Researcher: The target is cytochrome b5 domain-containing protein 1, or possibly one domain of it.

Target sequence: MNNDDDQLDKKWTYYAPFEVVIHNTPEDCWVSFLGKVFDVTPIVERHRNERCVLPLLAMAGKDITQWFDEATGDIQHYVHPETGCRVPYCPHGPIPDVSVQVPATDWKPLDRPPWWMDEQYQIGLLTKRVRPLRVVNMVAPFFKEVLINVCCEDNFYRIQERYNLFNSDAGSYTWRYKSKNIDMNKTMEENGILDERDTFTRLGLPQNYYVPSVFLYYNDDLKYCDFDDDECEPLPSDFGLCCMKSRF

Starting minibinder: SEREELMRHLRKEIKQLRRFVREIESEMEENPGEYSEEEMELAREQIEYFQDRAEQLAALLRLLEESS

Predicted complex (target, then binder):
Amino acid sequence: MNNDDDQLDKKWTYYAPFEVVIHNTPEDCWVSFLGKVFDVTPIVERHRNERCVLPLLAMAGKDITQWFDEATGDIQHYVHPETGCRVPYCPHGPIPDVSVQVPATDWKPLDRPPWWMDEQYQIGLLTKRVRPLRVVNMVAPFFKEVLINVCCEDNFYRIQERYNLFNSDAGSYTWRYKSKNIDMNKTMEENGILDERDTFTRLGLPQNYYVPSVFLYYNDDLKYCDFDDDECEPLPSDFGLCCMKSRF
Amino acid sequence: SEREELMRHLRKEIKQLRRFVREIESEMEENPGEYSEEEMELAREQIEYFQDRAEQLAALLRLLEESS
């Protein structure tokens, strides 16, 4: 039962593994599992100096999907050979919120969801694919190109945020692909920027031999026409020399 | 085919990049004296960029043609 659709009621940020891996200390600890990204720093702090935090710290910044049952979303269990009860399967060691089920009169279930089922710790989703994108700034005082890695699920507002980490701006740019304005609420694929890397691999070529380009222009009064690619006639007024002249 | 679709996409992009060059060149020719030396240098850099990109894609297109 794939319930990724349950995420449609909440807009999650997508992260790449290279973004998760840098959060690998007790003071800044992320993990990913079952396609989710969790900030477990509060859990690590709550259980500081307890043995149960050690397996989590050992996996800081890493994917721990193997701890969980994909069908249930819960930690894996096994049937205890002496008791016949389902008990947590923790070859990695005990972790916070695992309840040990043994046949004892003082056994007590956890009275709240365990942290891995608690959305308060979830900060996003793990991307299905990282994609390179070439961003060409047409309006800077000198010509500049930047190659960035983005999540395939990112819309262009998110891609703009990633770009701005490398180049401060005021959000003053219009983003274009093949002489069309990009719909910033849409992903690369939805804007027609297809991921052709698998095609390159099947043809025996390097996977990143072609990286799609998008272009940045000023947000001035641009005249922009949608054209068939073969019939593109007028360029935006700020394209190239227009940026230097048509600011008005 | 998938190969033919990719080649068609590349041909369209090459055509567009070369159109950008022509438009910048036309603007410079039709409006002499309207641009500072810094603006003219930026235009020359943009022309070179688009020409180099078009040639890179043309080389890729040739590889796809040869591997068929």

Every structure and every effect of a replacement here comes from computation, not measurement.

True or false: the R53K candidate is predicted to outperform the starting design, our baseline.

Modeller: False, it is predicted to do far worse. Arg53, on the binder's second helix, lies against target Arg134 despite their like charges. With lysine, no reliable binding pose emerges. Arginine's flat guanidinium group can stack on another, which may be what lysine cannot replace.

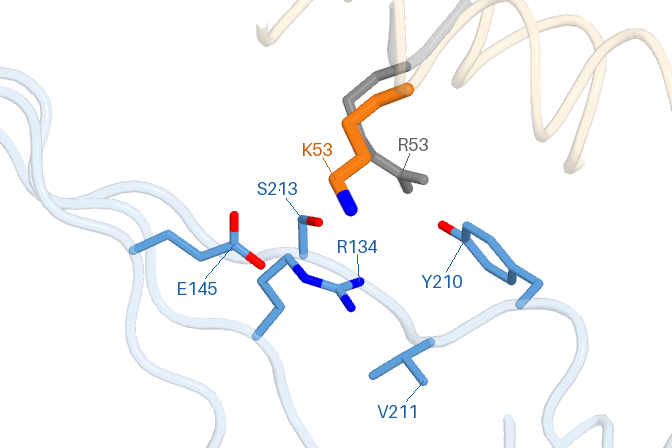
R53K near target Arg134 and Glu145, with the old side chain gray, the new one orange and target residues blue. Dashes in these pictures mark polar contacts in a single prediction; only those that persist from model to model count as bonds in the text.

Researcher: Do E2D and K12E together do anything to predicted binding?

Modeller: Not really, so the baseline stays. Both sit on the first helix. Asp2 keeps Glu2's salt bridge to target Arg202 but loses its hydrogen bond and packing with Thr199. Lys12 only grazes target Asp230, whereas Glu12 forms a salt bridge with target Lys178. The loss and gain may cancel, or both may matter little.

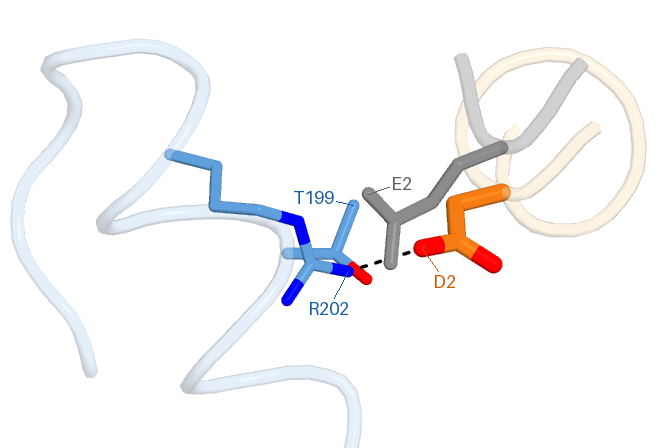
E2D beside target Thr199 and Arg202.

Researcher: Do I24S and E39Y impair predicted binding?

Modeller: Yes, severely, leaving no dependable pose. Ile24, on the first helix, rests on target Phe239, while Glu39, on the second, only brushes target Met244. Small, polar serine plausibly gives up a hydrophobic contact, but the bulky tyrosine could also be responsible.

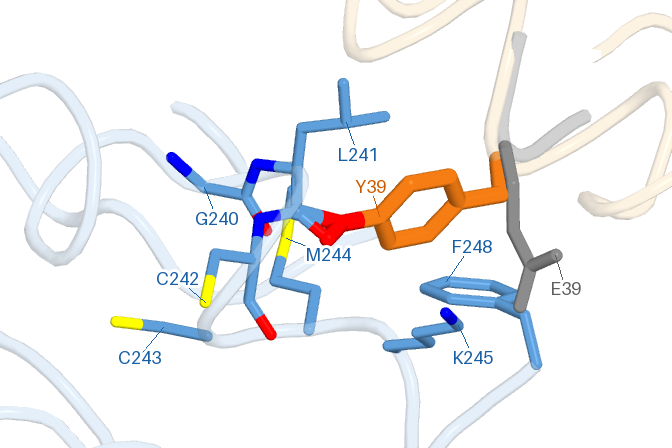
E39Y near target Cys243, Met244 and Lys245.

Researcher: True or false: L6E would beat the baseline in the predictions.

Modeller: False, it falls far behind, and its placement becomes uncertain. Leu6, on the first helix, packs against target Glu196 and Phe200. Glutamate would put a negative charge beside an acid and an aromatic ring, probably a poor match for both.

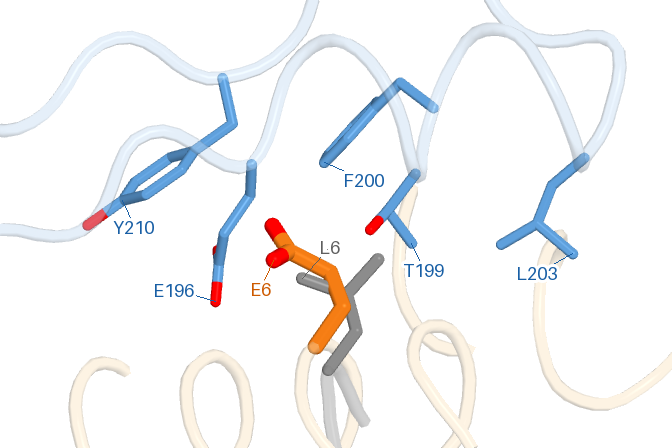
L6E laid onto the baseline pose, near target Glu196 and Phe200.

Researcher: Do I24Y and N31R change predicted binding at all?

Modeller: Yes, they strengthen it, and this candidate becomes the baseline. Tyr24 keeps Ile24's contact with target Phe239 and extends to Gly240 and Leu241. In the binder's loop, Asn31 has no lasting contact, and Arg31 comes near the like-charged target Lys245. The ring's broader packing is the likelier benefit, though neither replacement is tried alone.

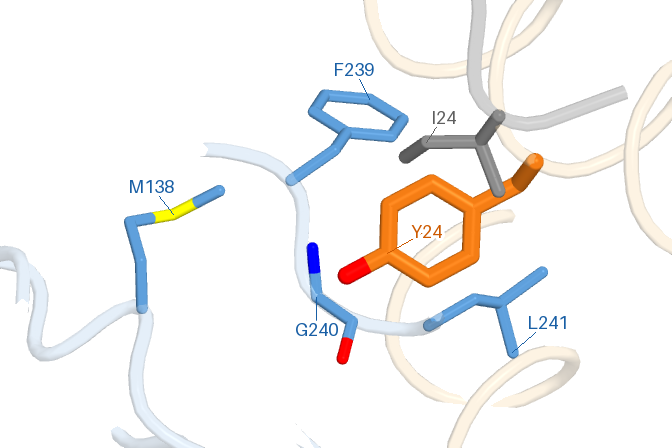
I24Y beside target Phe239, Gly240 and Leu241.

Researcher: Is E39A expected to impair binding?

Modeller: No, predicted binding is left intact, and the baseline keeps Glu39. That residue now packs on target Met244, which alanine hardly reaches. Binder Glu27 and Tyr35 pick up contacts with Met244, and Tyr24 with target Cys243, perhaps compensating.

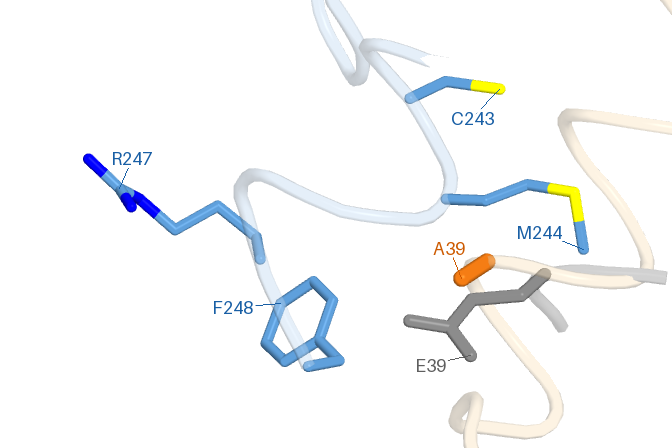
E39A near target Cys243 and Met244.

Researcher: True or false: E27A with F50V is predicted to outperform the baseline.

Modeller: False, it does much worse and has no convincing pose. Glu27, on the first helix, lies against target Leu241, and Phe50, on the second, against target Met138 and Phe143. Both replacements shrink a packing side chain, so either could leave a gap.

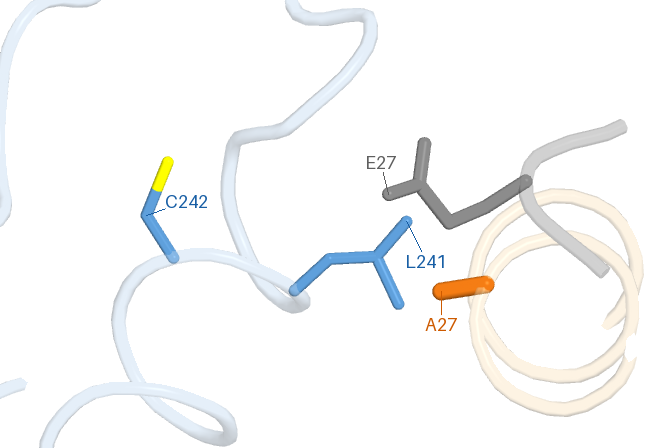
E27A near target Leu241 and Cys242.

Researcher: Do F20I and L57M have any predicted effect on binding?

Modeller: Yes, they weaken it greatly, and the pose becomes unreliable. Phe20, on the first helix, sits among target Met138, Phe215 and Phe239. Leu57, on the second, meets target Tyr210. Both replacements remain hydrophobic, suggesting that shape matters at one or both sites.

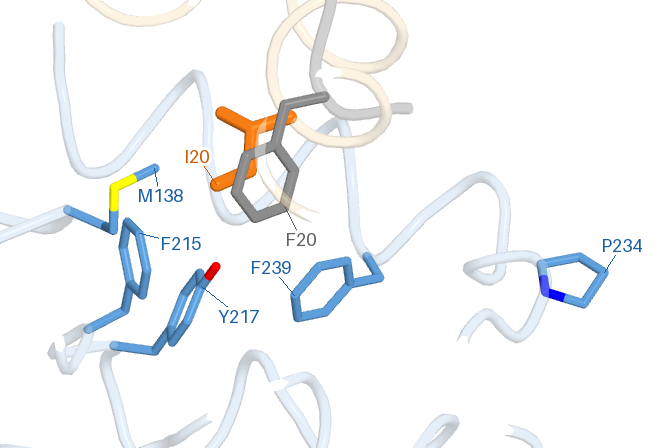
F20I near target Met138, Phe215 and Phe239.

Researcher: Do R19W and F20A impair modelled binding?

Modeller: Yes, badly. Arg19 packs on target Glu233, whereas Trp19 just skims Tyr217, and Ala20 holds none of the phenylalanine's contacts. The binder shifts: its Tyr24 reaches target Met138, but its Tyr49 leaves Val136 and Phe143, and its Arg53 leaves Arg134. A large ring next door apparently cannot stand in for Phe20.

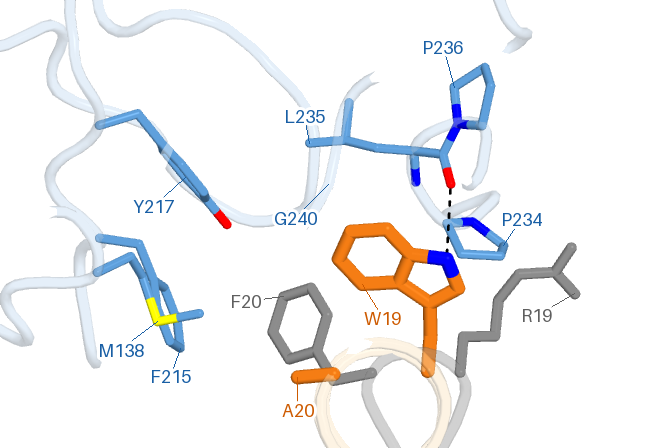
R19W and F20A near target Met138, Phe215 and Tyr217.

Researcher: True or false: E2L with F50W should outperform the baseline in the predictions.

Modeller: False, it underperforms by a wide margin. Leu2 still touches target Thr199 but loses the hydrogen bond there and the salt bridge to Arg202. Trp50 keeps target Phe143 but loses Met138. The pose moves, giving binder Arg53 a salt bridge to target Glu145 while binder Glu13 stops packing on target Tyr210. Tryptophan may be too bulky, although the lost charge could contribute.

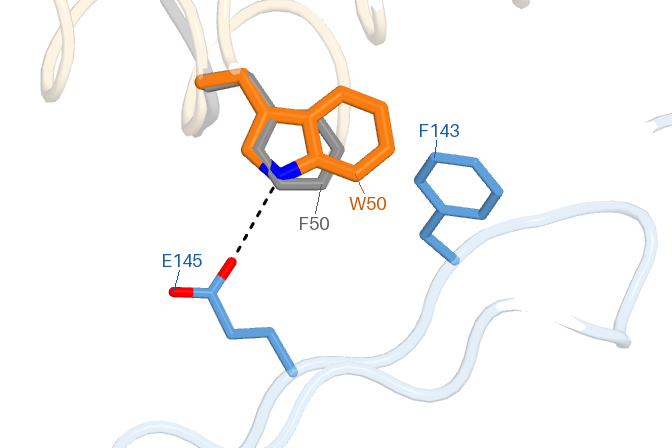
F50W near target Phe143 and Glu145, with the old binder laid onto the new pose.

Researcher: Do R19E and F50L do anything to predicted binding?

Modeller: Yes, they weaken it sharply, with no trustworthy pose remaining. Glu19 would bring a like charge toward target Glu233, where arginine packs, and Leu50 removes the ring against target Met138 and Phe143. Every candidate replacing Phe50 has fared poorly, but each carries another change.

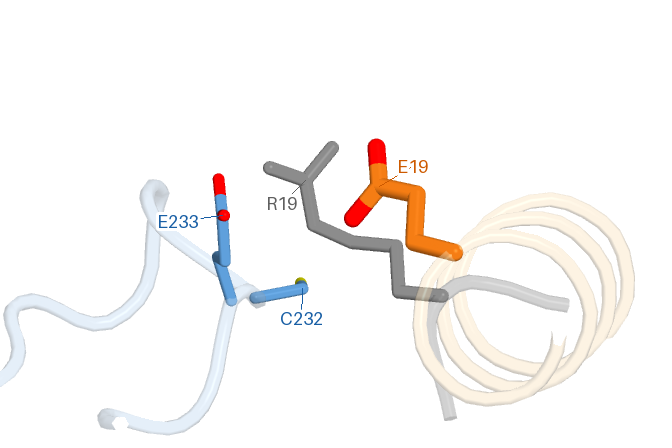
R19E laid onto the baseline pose, near target Cys232 and Glu233.

Researcher: Does S67L impair predicted binding?

Modeller: No, it improves it and joins the baseline. Ser67, at the end of the second helix, has no persistent contact, while leucine lightly touches target Leu203 and Leu205. Binder Leu63 takes over from Leu64 against Leu205, and binder Ala43 gains target Met244. Extending the hydrophobic face may help, though such light contact is only a partial explanation.

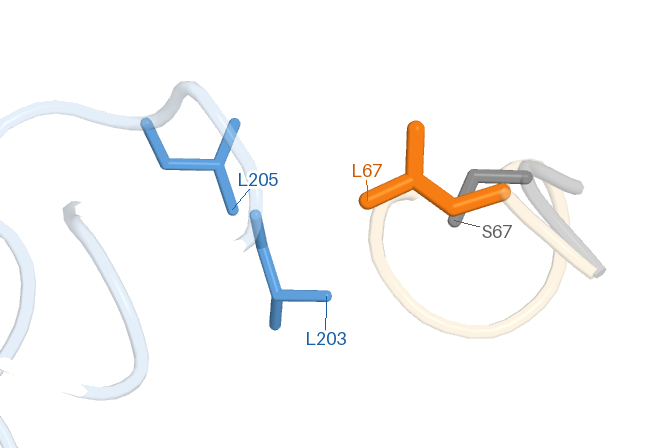
S67L beside target Leu203 and Leu205.

Researcher: True or false: E39I with Q46A is predicted to beat the baseline.

Modeller: False, it does worse. Ile39 keeps target Met244 and adds Arg247 and Phe248, and Ala46, also on the second helix, still touches target Phe143 as glutamine does. However, binder Arg3 loses target Leu203, and binder Leu42 loses Met244. Those losses, or alanine's smaller surface, may outweigh the gains.

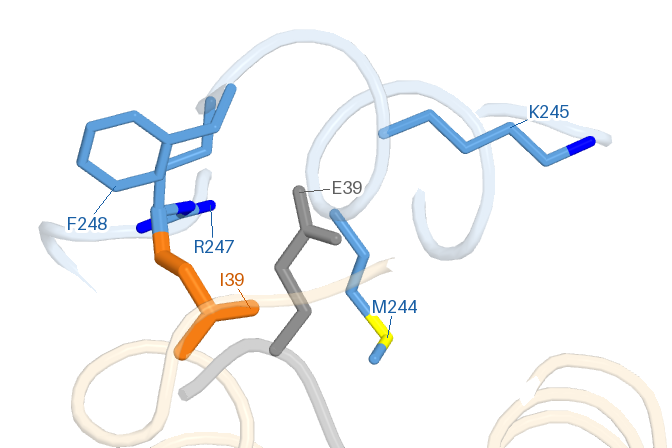
E39I near target Met244, Arg247 and Phe248.

Researcher: Do L6N and L60I alter predicted binding?

Modeller: Yes, they weaken it drastically, and no clear pose remains. Leu6 meets target Glu196 and Phe200, and Leu60, on the second helix, meets Phe200 and Tyr209. Polar asparagine probably suits that ring poorly, echoing L6E, but isoleucine's different branching at position 60 could also hurt.

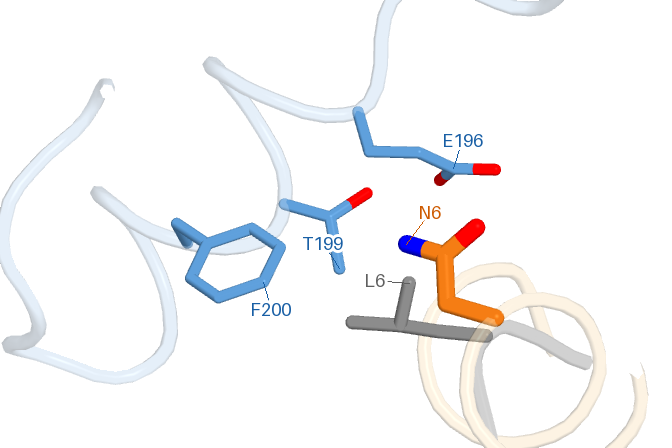
L6N laid onto the baseline pose, near target Glu196 and Phe200.

Researcher: Is E2D alone expected to impair binding?

Modeller: No, predicted binding is about the same, and Glu2 stays. The shorter acid preserves the salt bridge to target Arg202, so either length seems adequate. Binder His9 loses its hydrogen bond to target Glu196 without evident cost.

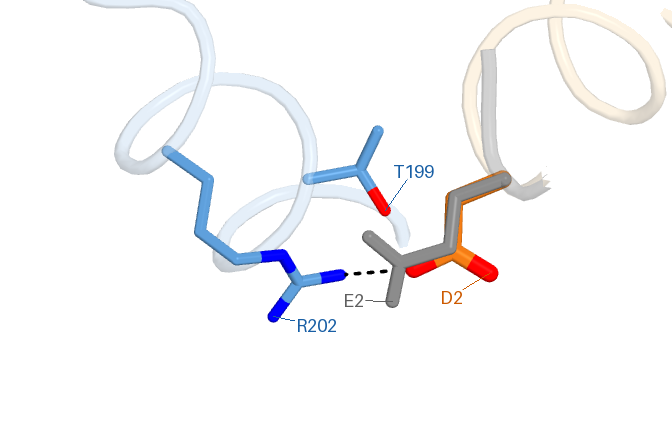
E2D beside target Thr199 and Arg202.

Researcher: True or false: L6I with E34W is predicted to outperform the baseline.

Modeller: True, and both replacements are carried forward. Ile6 keeps target Glu196 and Phe200 and adds Thr199. In the binder's loop, Trp34 retains Glu34's backbone hydrogen bond to target Lys245 and also packs against that residue. Binder His9 gains packing with target Lys178, Glu196 and Tyr210, while Ala43 loses target Met244. Closer packing at either site could explain the improvement.

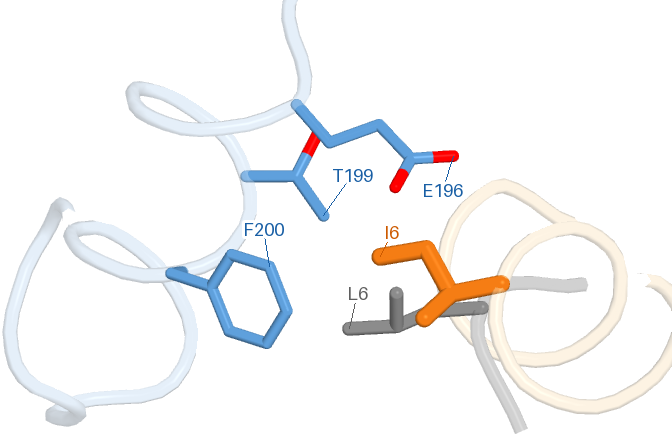
L6I beside target Glu196, Thr199 and Phe200.

Researcher: Do Q16L and L17Y do anything to predicted binding?

Modeller: Not really, so neither is kept. On the first helix, Leu16 trades glutamine's hydrogen bond to the backbone of target Lys178 for packing on Lys178 and Phe215. Leu17 scarcely reaches Phe215, whereas Tyr17 packs on it and hydrogen-bonds to target Ser213. Meanwhile binder Glu13 loses its salt bridge to Lys178, and Glu27 its hydrogen bonds to the backbone of target Leu241 and Cys242, perhaps offsetting the gains.

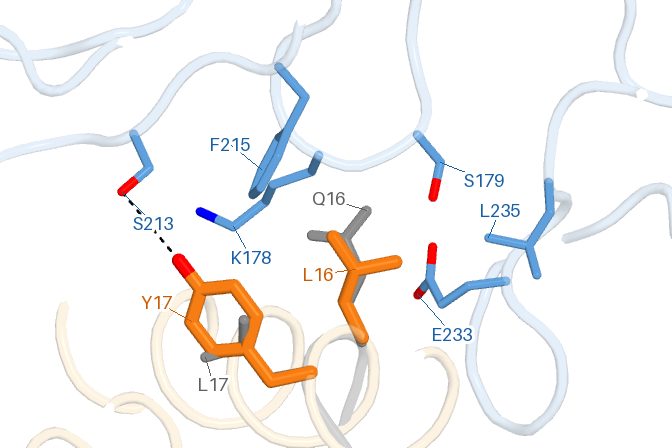
Q16L and L17Y near target Lys178, Ser213 and Phe215.

Researcher: Which design is best overall?

Modeller: The one carrying L6I, I24Y, N31R, E34W and S67L. It is predicted to bind far better than the start, with a confidently modelled interface.

Final sequence: SEREEIMRHLRKEIKQLRRFVREYESEMEERPGWYSEEEMELAREQIEYFQDRAEQLAALLRLLEELS

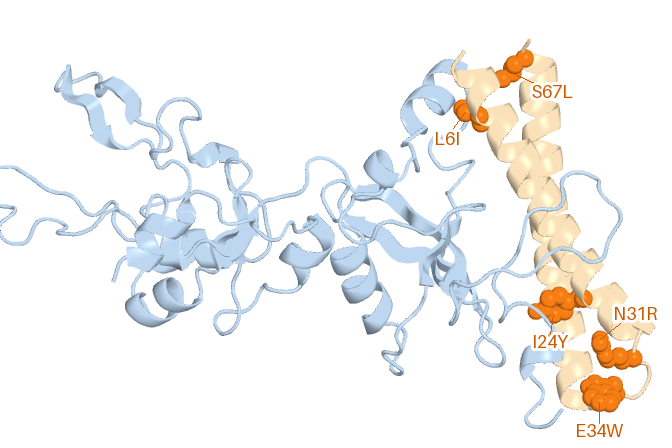
The final complex, with the target pale blue, the binder pale orange and side chains that differ from the start as orange spheres.

Researcher: What does this target want from a binder?

Modeller: The predictions favor two helices covering its hydrophobic patches with well-fitted side chains. At one end, that means branched hydrophobic residues: binder Ile6 and Leu60 on target Phe200, Leu57 on Tyr210, and Leu63 and Leu67 on Leu205 and Leu203 respectively. Further along, they favor rings: binder Phe20 and Phe50 around target Met138, Tyr24 on Phe239, and Trp34 on Lys245. Most of these preferences come from paired replacements, so individual contributions remain uncertain.

Among charged positions, they favor arginine at binder position 53 against target Arg134, and accept either acid at position 2 facing Arg202. Position 39 tolerates alanine. They disfavor lysine at 53, glutamate and probably other polar residues at 6, and candidates that shrink position 24 or replace either phenylalanine. Added contacts do not guarantee better predicted binding, particularly when others are lost elsewhere.